# Editing a nanobody against PqqD

The target was coenzyme PQQ synthesis protein D (PqqD) from Alphaproteobacteria.

Target sequence: MTENPGKPIYVRANVQGSMLGDEIVFFDERAGKYFATGSVGADIWNLLVDPMDIDGICAALMEAYEVDHETCYGQVIHFLKKMEEANLIVLRSTV

Starting nanobody, numbered sequentially along the chain: QVQLVESGGGLVQPGRSLRLSCAASGYTGIIPDMAWYRQAPGKQRELVASILYPLLYEYADSVKGRFTISRDNGKNTVYLQMNSLKPEDTAVYYCNVGDGAYWGQGTQVTVSS

Here is the predicted structure of the unmutated complex.
């Protein structure tokens, strides 16, 4: 097979962020640090209330923002990696 | 060959500000995630701030509300604006990219009380 038949599916972990204007802030007390998403990152977080793959995330962002596909995909992949490492989202297996 | 050049460190009084800069050269394309770390004498290197512009910003609790990370759009230059400096901020500050693959030589920040 030349393609992966299942795409990674992302969804929020069981954590809550704090709204601060159009930013969402997450605290990691054990690591002594915090994250701030800004408005664009907050849009991704809000999309992930439901399970979604990267193509769905990028399609939604490209509808809302003036960004090309390569840039969107590259930035979103890094965002998802950081959020997963911080245990703020989880990767679900497909099929 | 990737090189990271930090600048902007120095000796300042408590309550003052400094702005650090880090220019990355030799990297193909735009670096998606850039960071500042610091290391005080006798301590382990710690994350100060990171930026995945414009999606995600990360800060140590100890610098909350005082430090701001930013970058030039479309360039591989990252900044750290350090306000309300405290003696506890004294450290060598390092620029980092590539999840630890590339480090600068560091710039000394000394806040003398």
């Amino acid at each position: 097979m030349t393609e992966n038949p299942g795409k990674p599916i992302y969804v929020r972990a069981n954590v809550q962020g704090s709204m601060l204007g159009d930013e969402i802030v997450f605290f990691d007390e054990r690591a002594g640090k915090y994250f701030a998403t800004g408005s664009v990152g907050a849009d991704i977080w809000n999309l992930l209330v439901d399970p979604m793959d990267i193509d769905g995330i990028c399609a939604a962002l490209m509808e809302a923002y003036e960004v090309d596909h390569e840039t969107c995909y590259g930035q979103v992949i890094h965002f998802l990696k950081k959020m997963e490492e911080a245990n703020l989202i989880v990767l679900r297996s497909t099929v | 060959q990737v090189q990271l050049v930090e600048s902007g460190g120095g000796l300042v009084q408590p309550g003052r500000s400094l702005r650090l800069s880090c220019a990355a050269s030799g990297y193909t394309g735009i670096i998606p995630d850039m960071a500042w770390y610091r290391q005080a004498p006798g301590k382990q290197r710690e994350l100060v701030a990171s930026i995945l512009y414009p999606l995600l910003y990360e800060y140590a609790d100890s610098v909350k509300g005082r430090f701001t990370i930013s970058r030039d759009n479309g360039k591989n230059t990252v900044y750290l604006q350090m306000n309300s400096l405290k003696p506890e901020d004294t450290a060598v500050y390092y620029c980092n990219v590539g999840d630890g693959a590339y480090w600068g030589q560091g710039t000394q920040v000394t806040v003398s009380s």

All structures and binding effects described here were model predictions, not experimental findings.

## Mutant 1

For the L52N, Y57W and Y59M mutant, predicted affinity fell sharply relative to the starting design, the first incumbent. In the binder's CDR2, Leu52 had rested against target His78 and Phe79, while Tyr57 and Tyr59 had formed backbone hydrogen bonds with target strand residues Ala36 and Tyr34. No reliable complex emerged to show which edit was responsible.

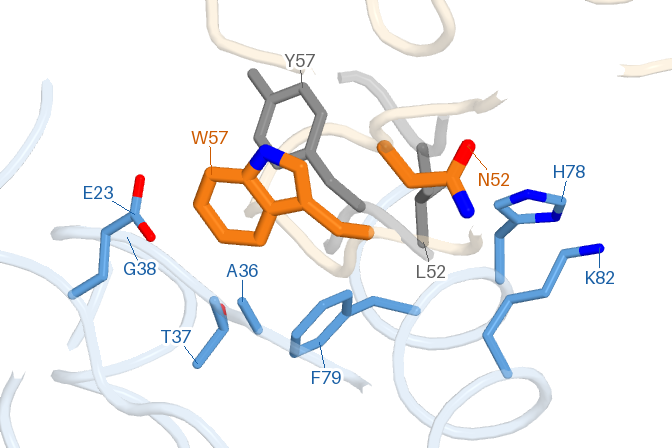
Binder edits Y57W and L52N (old side chains gray, new orange) with target Ala36, His78 and Phe79 (blue). Only one of the repeated predictions is pictured each time, with dashes for its possible hydrogen bonds; the description keeps to bonds found in a majority of the models.

## Mutant 2

Incorporating P32Q, L52H and Y59V reduced predicted affinity. Binder Gln32, in CDR1, kept the contact with target His78, and Val59 kept its backbone bond. His52, however, left target His78 and Phe79 for Lys82, and binder Leu55 lost target Ile44 and Gln75. New polar contacts elsewhere apparently did not offset the looser packing.

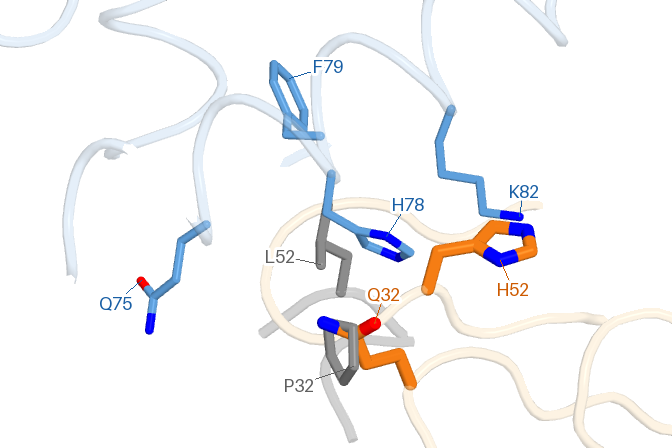
L52H and P32Q with target His78, Phe79 and Lys82.

## Mutant 3

Relative to the incumbent, L52F, L55A and L56Y made the modelled interaction much weaker. Binder Leu55 and Leu56 had occupied a largely hydrophobic surface including target Val40, Phe35, Phe79 and Met83. Shrinking one leucine while enlarging its neighbors may have spoiled the fit, although the pose was too uncertain to tell.

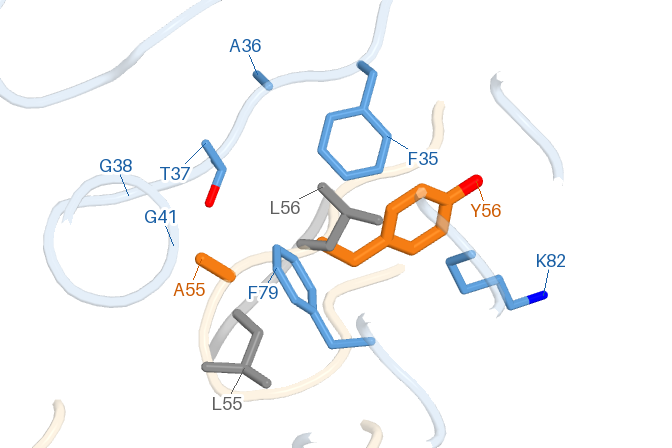
L55A and L56Y with target Phe35, Thr37 and Phe79.

## Mutant 4

Upon D33T, L52V and Y57M, the complex was predicted to form far less readily. The edits removed the salt bridge from binder Asp33 to target Lys82 and changed side chains facing target Phe79 and Ala36. Without a dependable structure, their effects could not be separated.

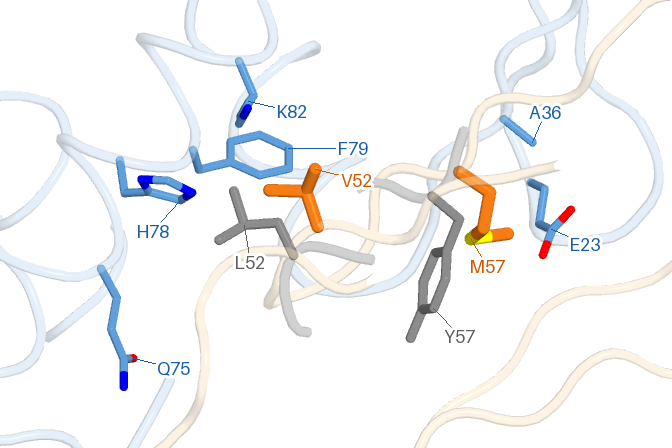
Y57M and L52V with target Ala36, His78 and Phe79.

## Mutant 5

Computation for D33E, Y57F and E58M gave much weaker binding, with no settled pose. Binder Glu58 had formed salt bridges with target Lys33 and Lys82. Uncharged methionine could not do so, a plausible cost alongside the lengthened acid at position 33 and the lost hydroxyl at 57.

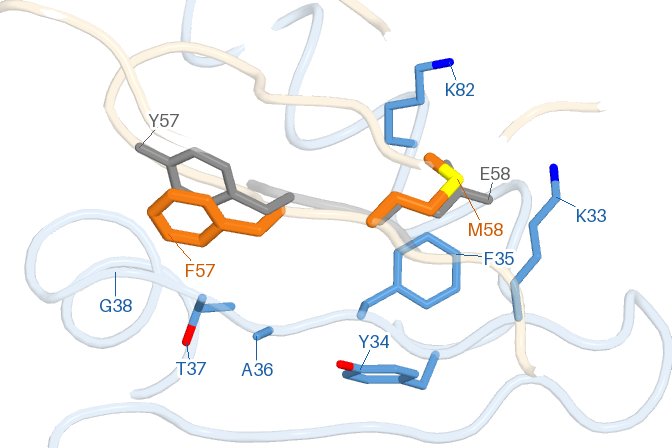
Y57F and E58M with target Lys33, Ala36 and Lys82.

## Mutant 6

The entry for D33S, L52N and Y59D was a large predicted regression. The binder gave up an acid paired with target Lys82 and placed small polar groups where larger side chains had met target Phe79 and Tyr34. These seemed poor partners for aromatic rings, but the model could not place the binder reliably.

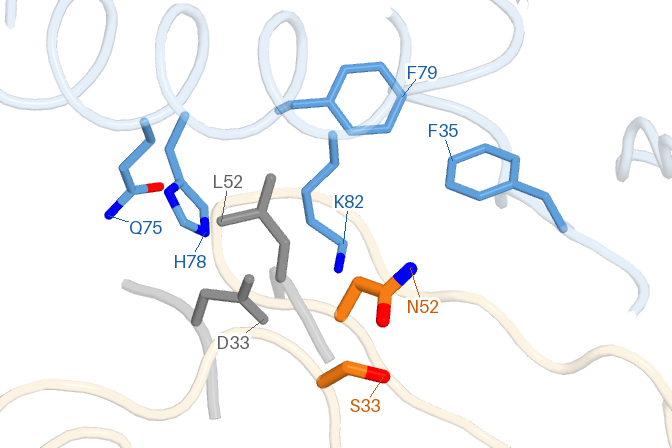
L52N and D33S with target His78, Phe79 and Lys82.

## Mutant 7

For the L55P, L56F and Y59W mutant, predicted affinity fell. Binder Phe56 reached target Leu88, and Trp59 added Ala36. Pro55 made a backbone hydrogen bond to target Thr37 but lacked leucine's contacts with Val40, Ile44, Gln75 and Phe79. Binder Asp33 and Glu58 also lost their salt bridges to target Lys82. Together, the losses probably outweighed the larger rings' gains.

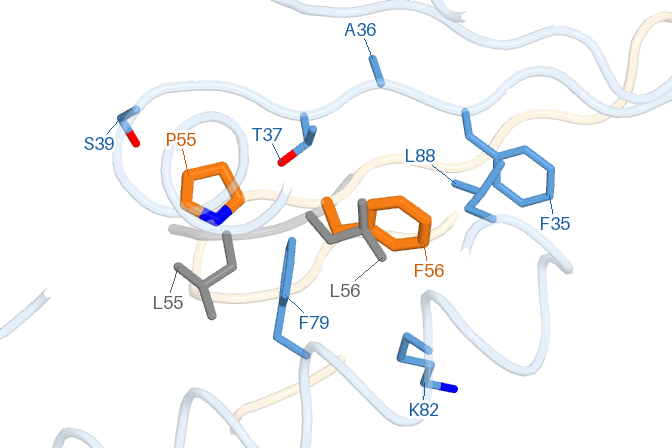
L56F and L55P with target Phe35, Thr37, Phe79 and Leu88.

## Mutant 8

Incorporating D33E, Y57A and Y59V greatly reduced predicted affinity and left the pose unresolved. Alanine and valine could in principle still pair through the backbone, but they offered less surface to target Ala36 and Tyr34. The repeated D33E edit was another possible cause.

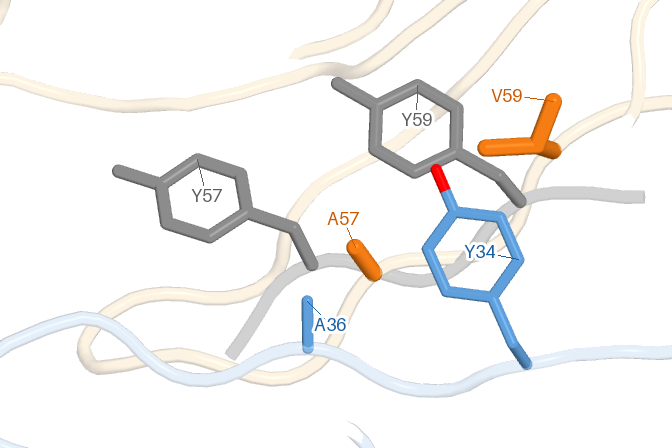
Y57A and Y59V with target Tyr34 and Ala36.

## Mutant 9

Relative to the incumbent, L52T, Y57R and Y59M made the computed interaction far weaker. They put a hydroxyl near target Phe79, a charge beside Ala36 and a flexible chain in place of the ring against Tyr34. No trustworthy arrangement was found, so the cause remained open.

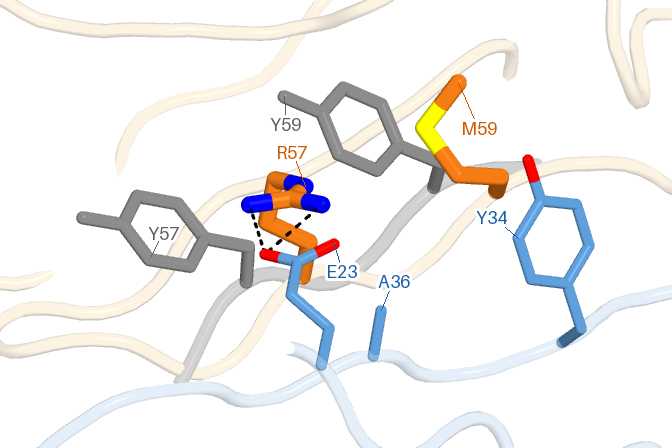
Y57R and Y59M with target Tyr34 and Ala36.

## Mutant 10

Upon L52V, P54D and Y57M, the complex was predicted to form more readily, and this mutant became the incumbent. Binder Met57 preserved the backbone bond to target Ala36 and also touched Thr37. Val52 shifted to target Lys82, while Asp54 only grazed Gly38, giving up proline's contact with Val40. Binder Tyr53 traded its backbone bond to target Gln75 for packing against Gln75 and His78. Binder Asp33 gained a hydrogen bond to target His78, although Leu55 lost target Ile44 and Gln75.

Mutant 4 had shared L52V and Y57M, so the difference lay in adding P54D, keeping Asp33, or both. Replacing the rigid proline may have let the loop settle differently.

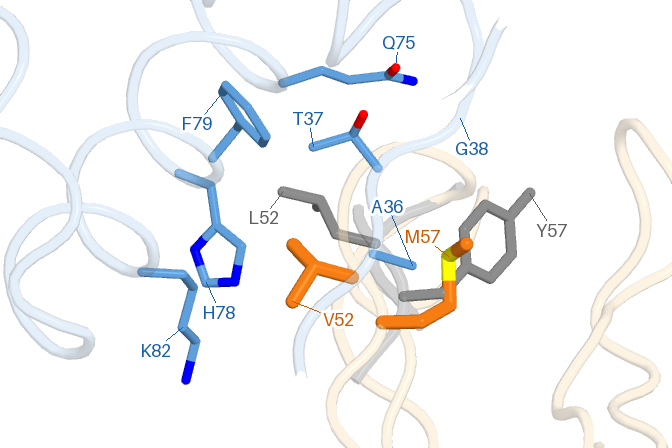
Y57M and L52V with target Ala36, Thr37 and Lys82.

## Mutant 11

Computation for D33N, Y53R and Y59W gave much weaker binding than the new incumbent, without a credible pose. Binder Asn33 could not form a salt bridge with target Lys82, and Arg53 replaced the ring against target Gln75 and His78. Added positive charge near this lysine-bearing helix may have been unfavorable.

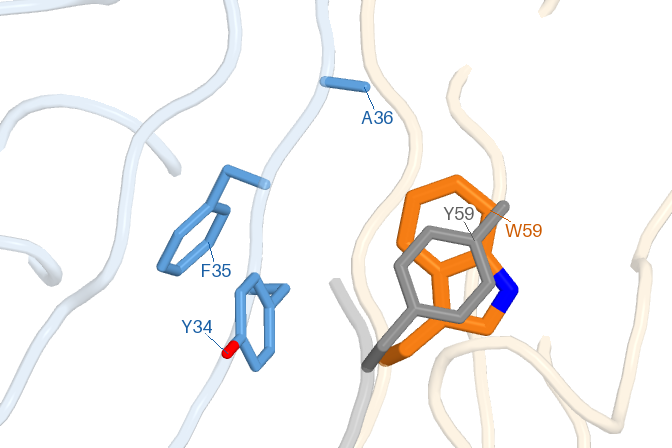
Y59W with target Tyr34, Phe35 and Ala36.

## Mutant 12

The entry for Y53M, L55F and L56M was a large predicted regression. Binder Phe55 recovered target Ile44 and Gln75, and Met56 exchanged target Lys82 for Leu88. Met53 lost target His78, and Met57 lost Thr37. These modest changes did not explain so steep a decline.

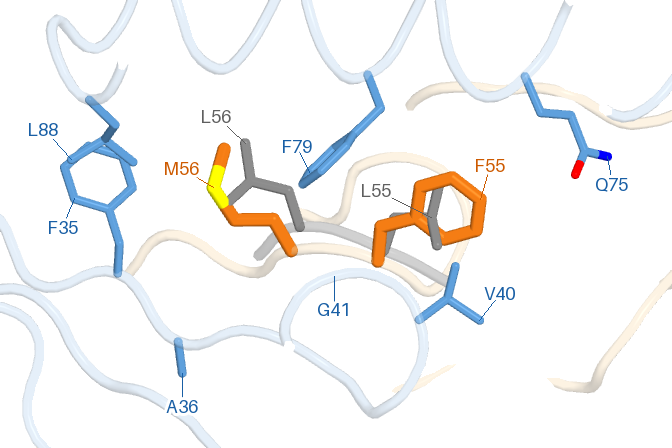
L55F and L56M with target Val40, Gln75, Phe79 and Leu88.

## Mutant 13

For the Y53N, L56V and M57L mutant, predicted affinity fell steeply, and the binder's placement was uncertain. Shorter side chains at positions 53 and 56 may have fallen short of the target helix carrying His78, Phe79 and Met83. The effect of branched Leu57 beside target Ala36 was unknown.

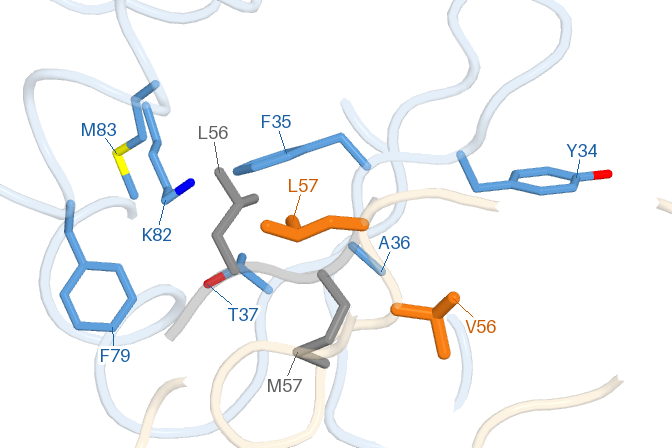
M57L and L56V with target Ala36, Phe79 and Met83.

## Mutant 14

Incorporating D33Y, L55G and L56F reduced predicted affinity. Binder Tyr33 touched target Lys82 but lost the salt bridge and the hydrogen bond to His78. Gly55 made backbone bonds to target Thr37 and Gly38 but had no side chain for Val40 and Phe79. As in mutant 7, Phe56 reached target Leu88, apparently without making up for the losses.

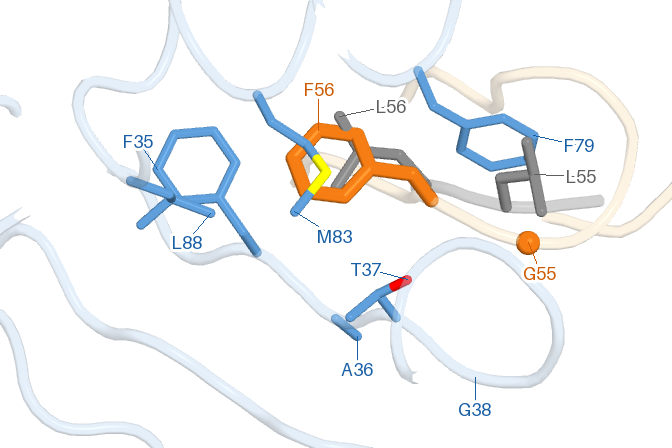
L56F and L55G with target Thr37, Gly38, Phe79 and Leu88.

## Mutant 15

Relative to the incumbent, Y53N, L56Y and Y59W made the modelled interaction far weaker. Binder Tyr56 brought bulk and a hydroxyl to the site by target Phe79 and Met83, while Asn53 removed the ring against His78. Either could have hurt, as could Trp59, but no convincing pose was available to distinguish them.

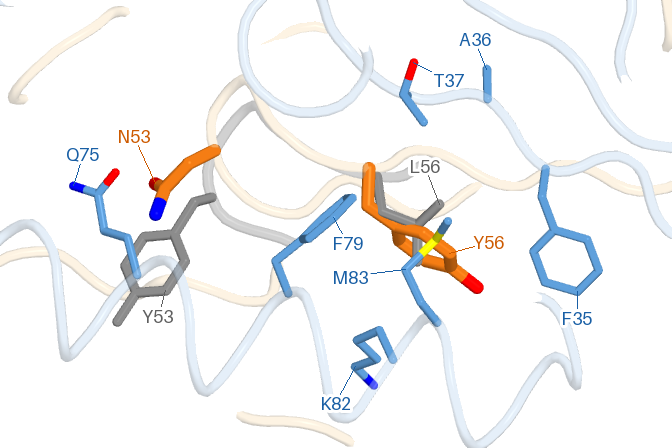
L56Y and Y53N with target Gln75, Phe79 and Met83.

## Mutant 16

Upon T28G, D33T and G98L, the complex was predicted to form more readily, and these edits were kept. Binder positions 28 (CDR1) and 98 (CDR3) had no persistent target contact before or after, and Thr33 only brushed target Lys82. Binder Val52 gained target His78 and Leu55 regained Gln75, while Leu56 lost target Phe35 and Met57 lost Thr37.

The contacts did not explain the gain, which may have come from altered loop shape. Asp33 was evidently dispensable here, perhaps because binder Asp99 paired with target Lys82.

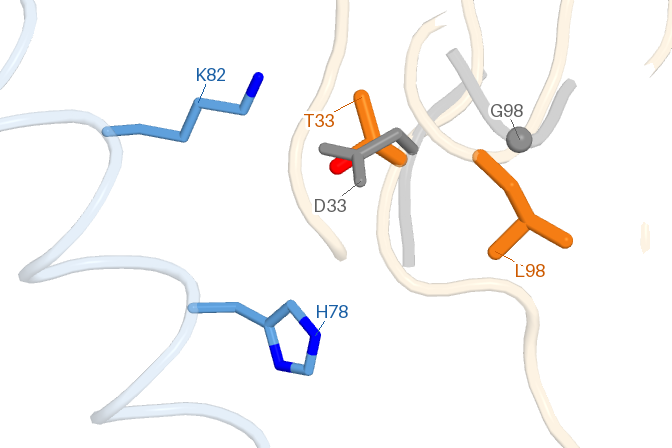
D33T and G98L with target His78 and Lys82.

## What the predictions favored

Mutant 16 was the best design, with a confidently modelled interface and much stronger predicted binding than the start. It carried T28G, D33T, L52V, P54D, Y57M and G98L.

Final sequence: QVQLVESGGGLVQPGRSLRLSCAASGYGGIIPTMAWYRQAPGKQRELVASIVYDLLMEYADSVKGRFTISRDNGKNTVYLQMNSLKPEDTAVYYCNVLDGAYWGQGTQVTVSS

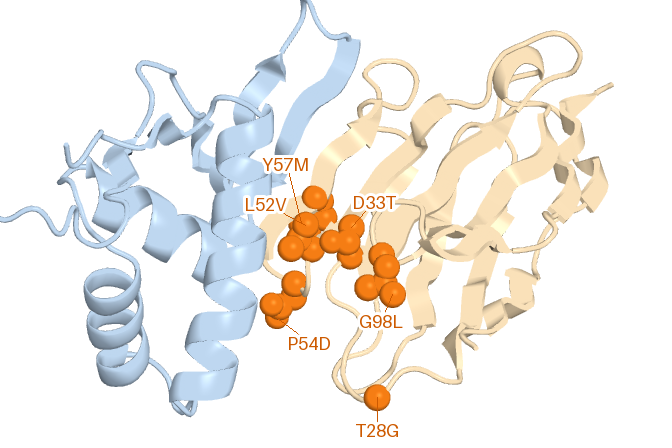
The final complex, with the target pale blue, the binder pale orange and the changed side chains as orange spheres.

The predictions favored a CDR2 that covered the target's hydrophobic surface and paired with its strand. Binder Leu55 met target Val40, Gln75 and Phe79, and Leu56 met Phe79, Lys82 and Met83. A small aliphatic residue at binder position 52 and an aromatic at 53 flanked target His78.

Along the strand, binder Met57, Tyr59 and framework Asp61 formed backbone bonds with target Ala36, Tyr34 and Gly32, with the Tyr59 ring lying against Tyr34. Acids suited the target's lysines: binder Glu58 paired with Lys33, and Asp99 with Lys82.

The predictions argued against replacing binder Tyr53, Leu55, Leu56, Glu58 or Tyr59, and against polar or aromatic residues at position 52. Because edits always came in groups, these preferences were inferences, and they could depend on context: L52V, Y57M and D33T all appeared in both a poorly ranked mutant and the final design.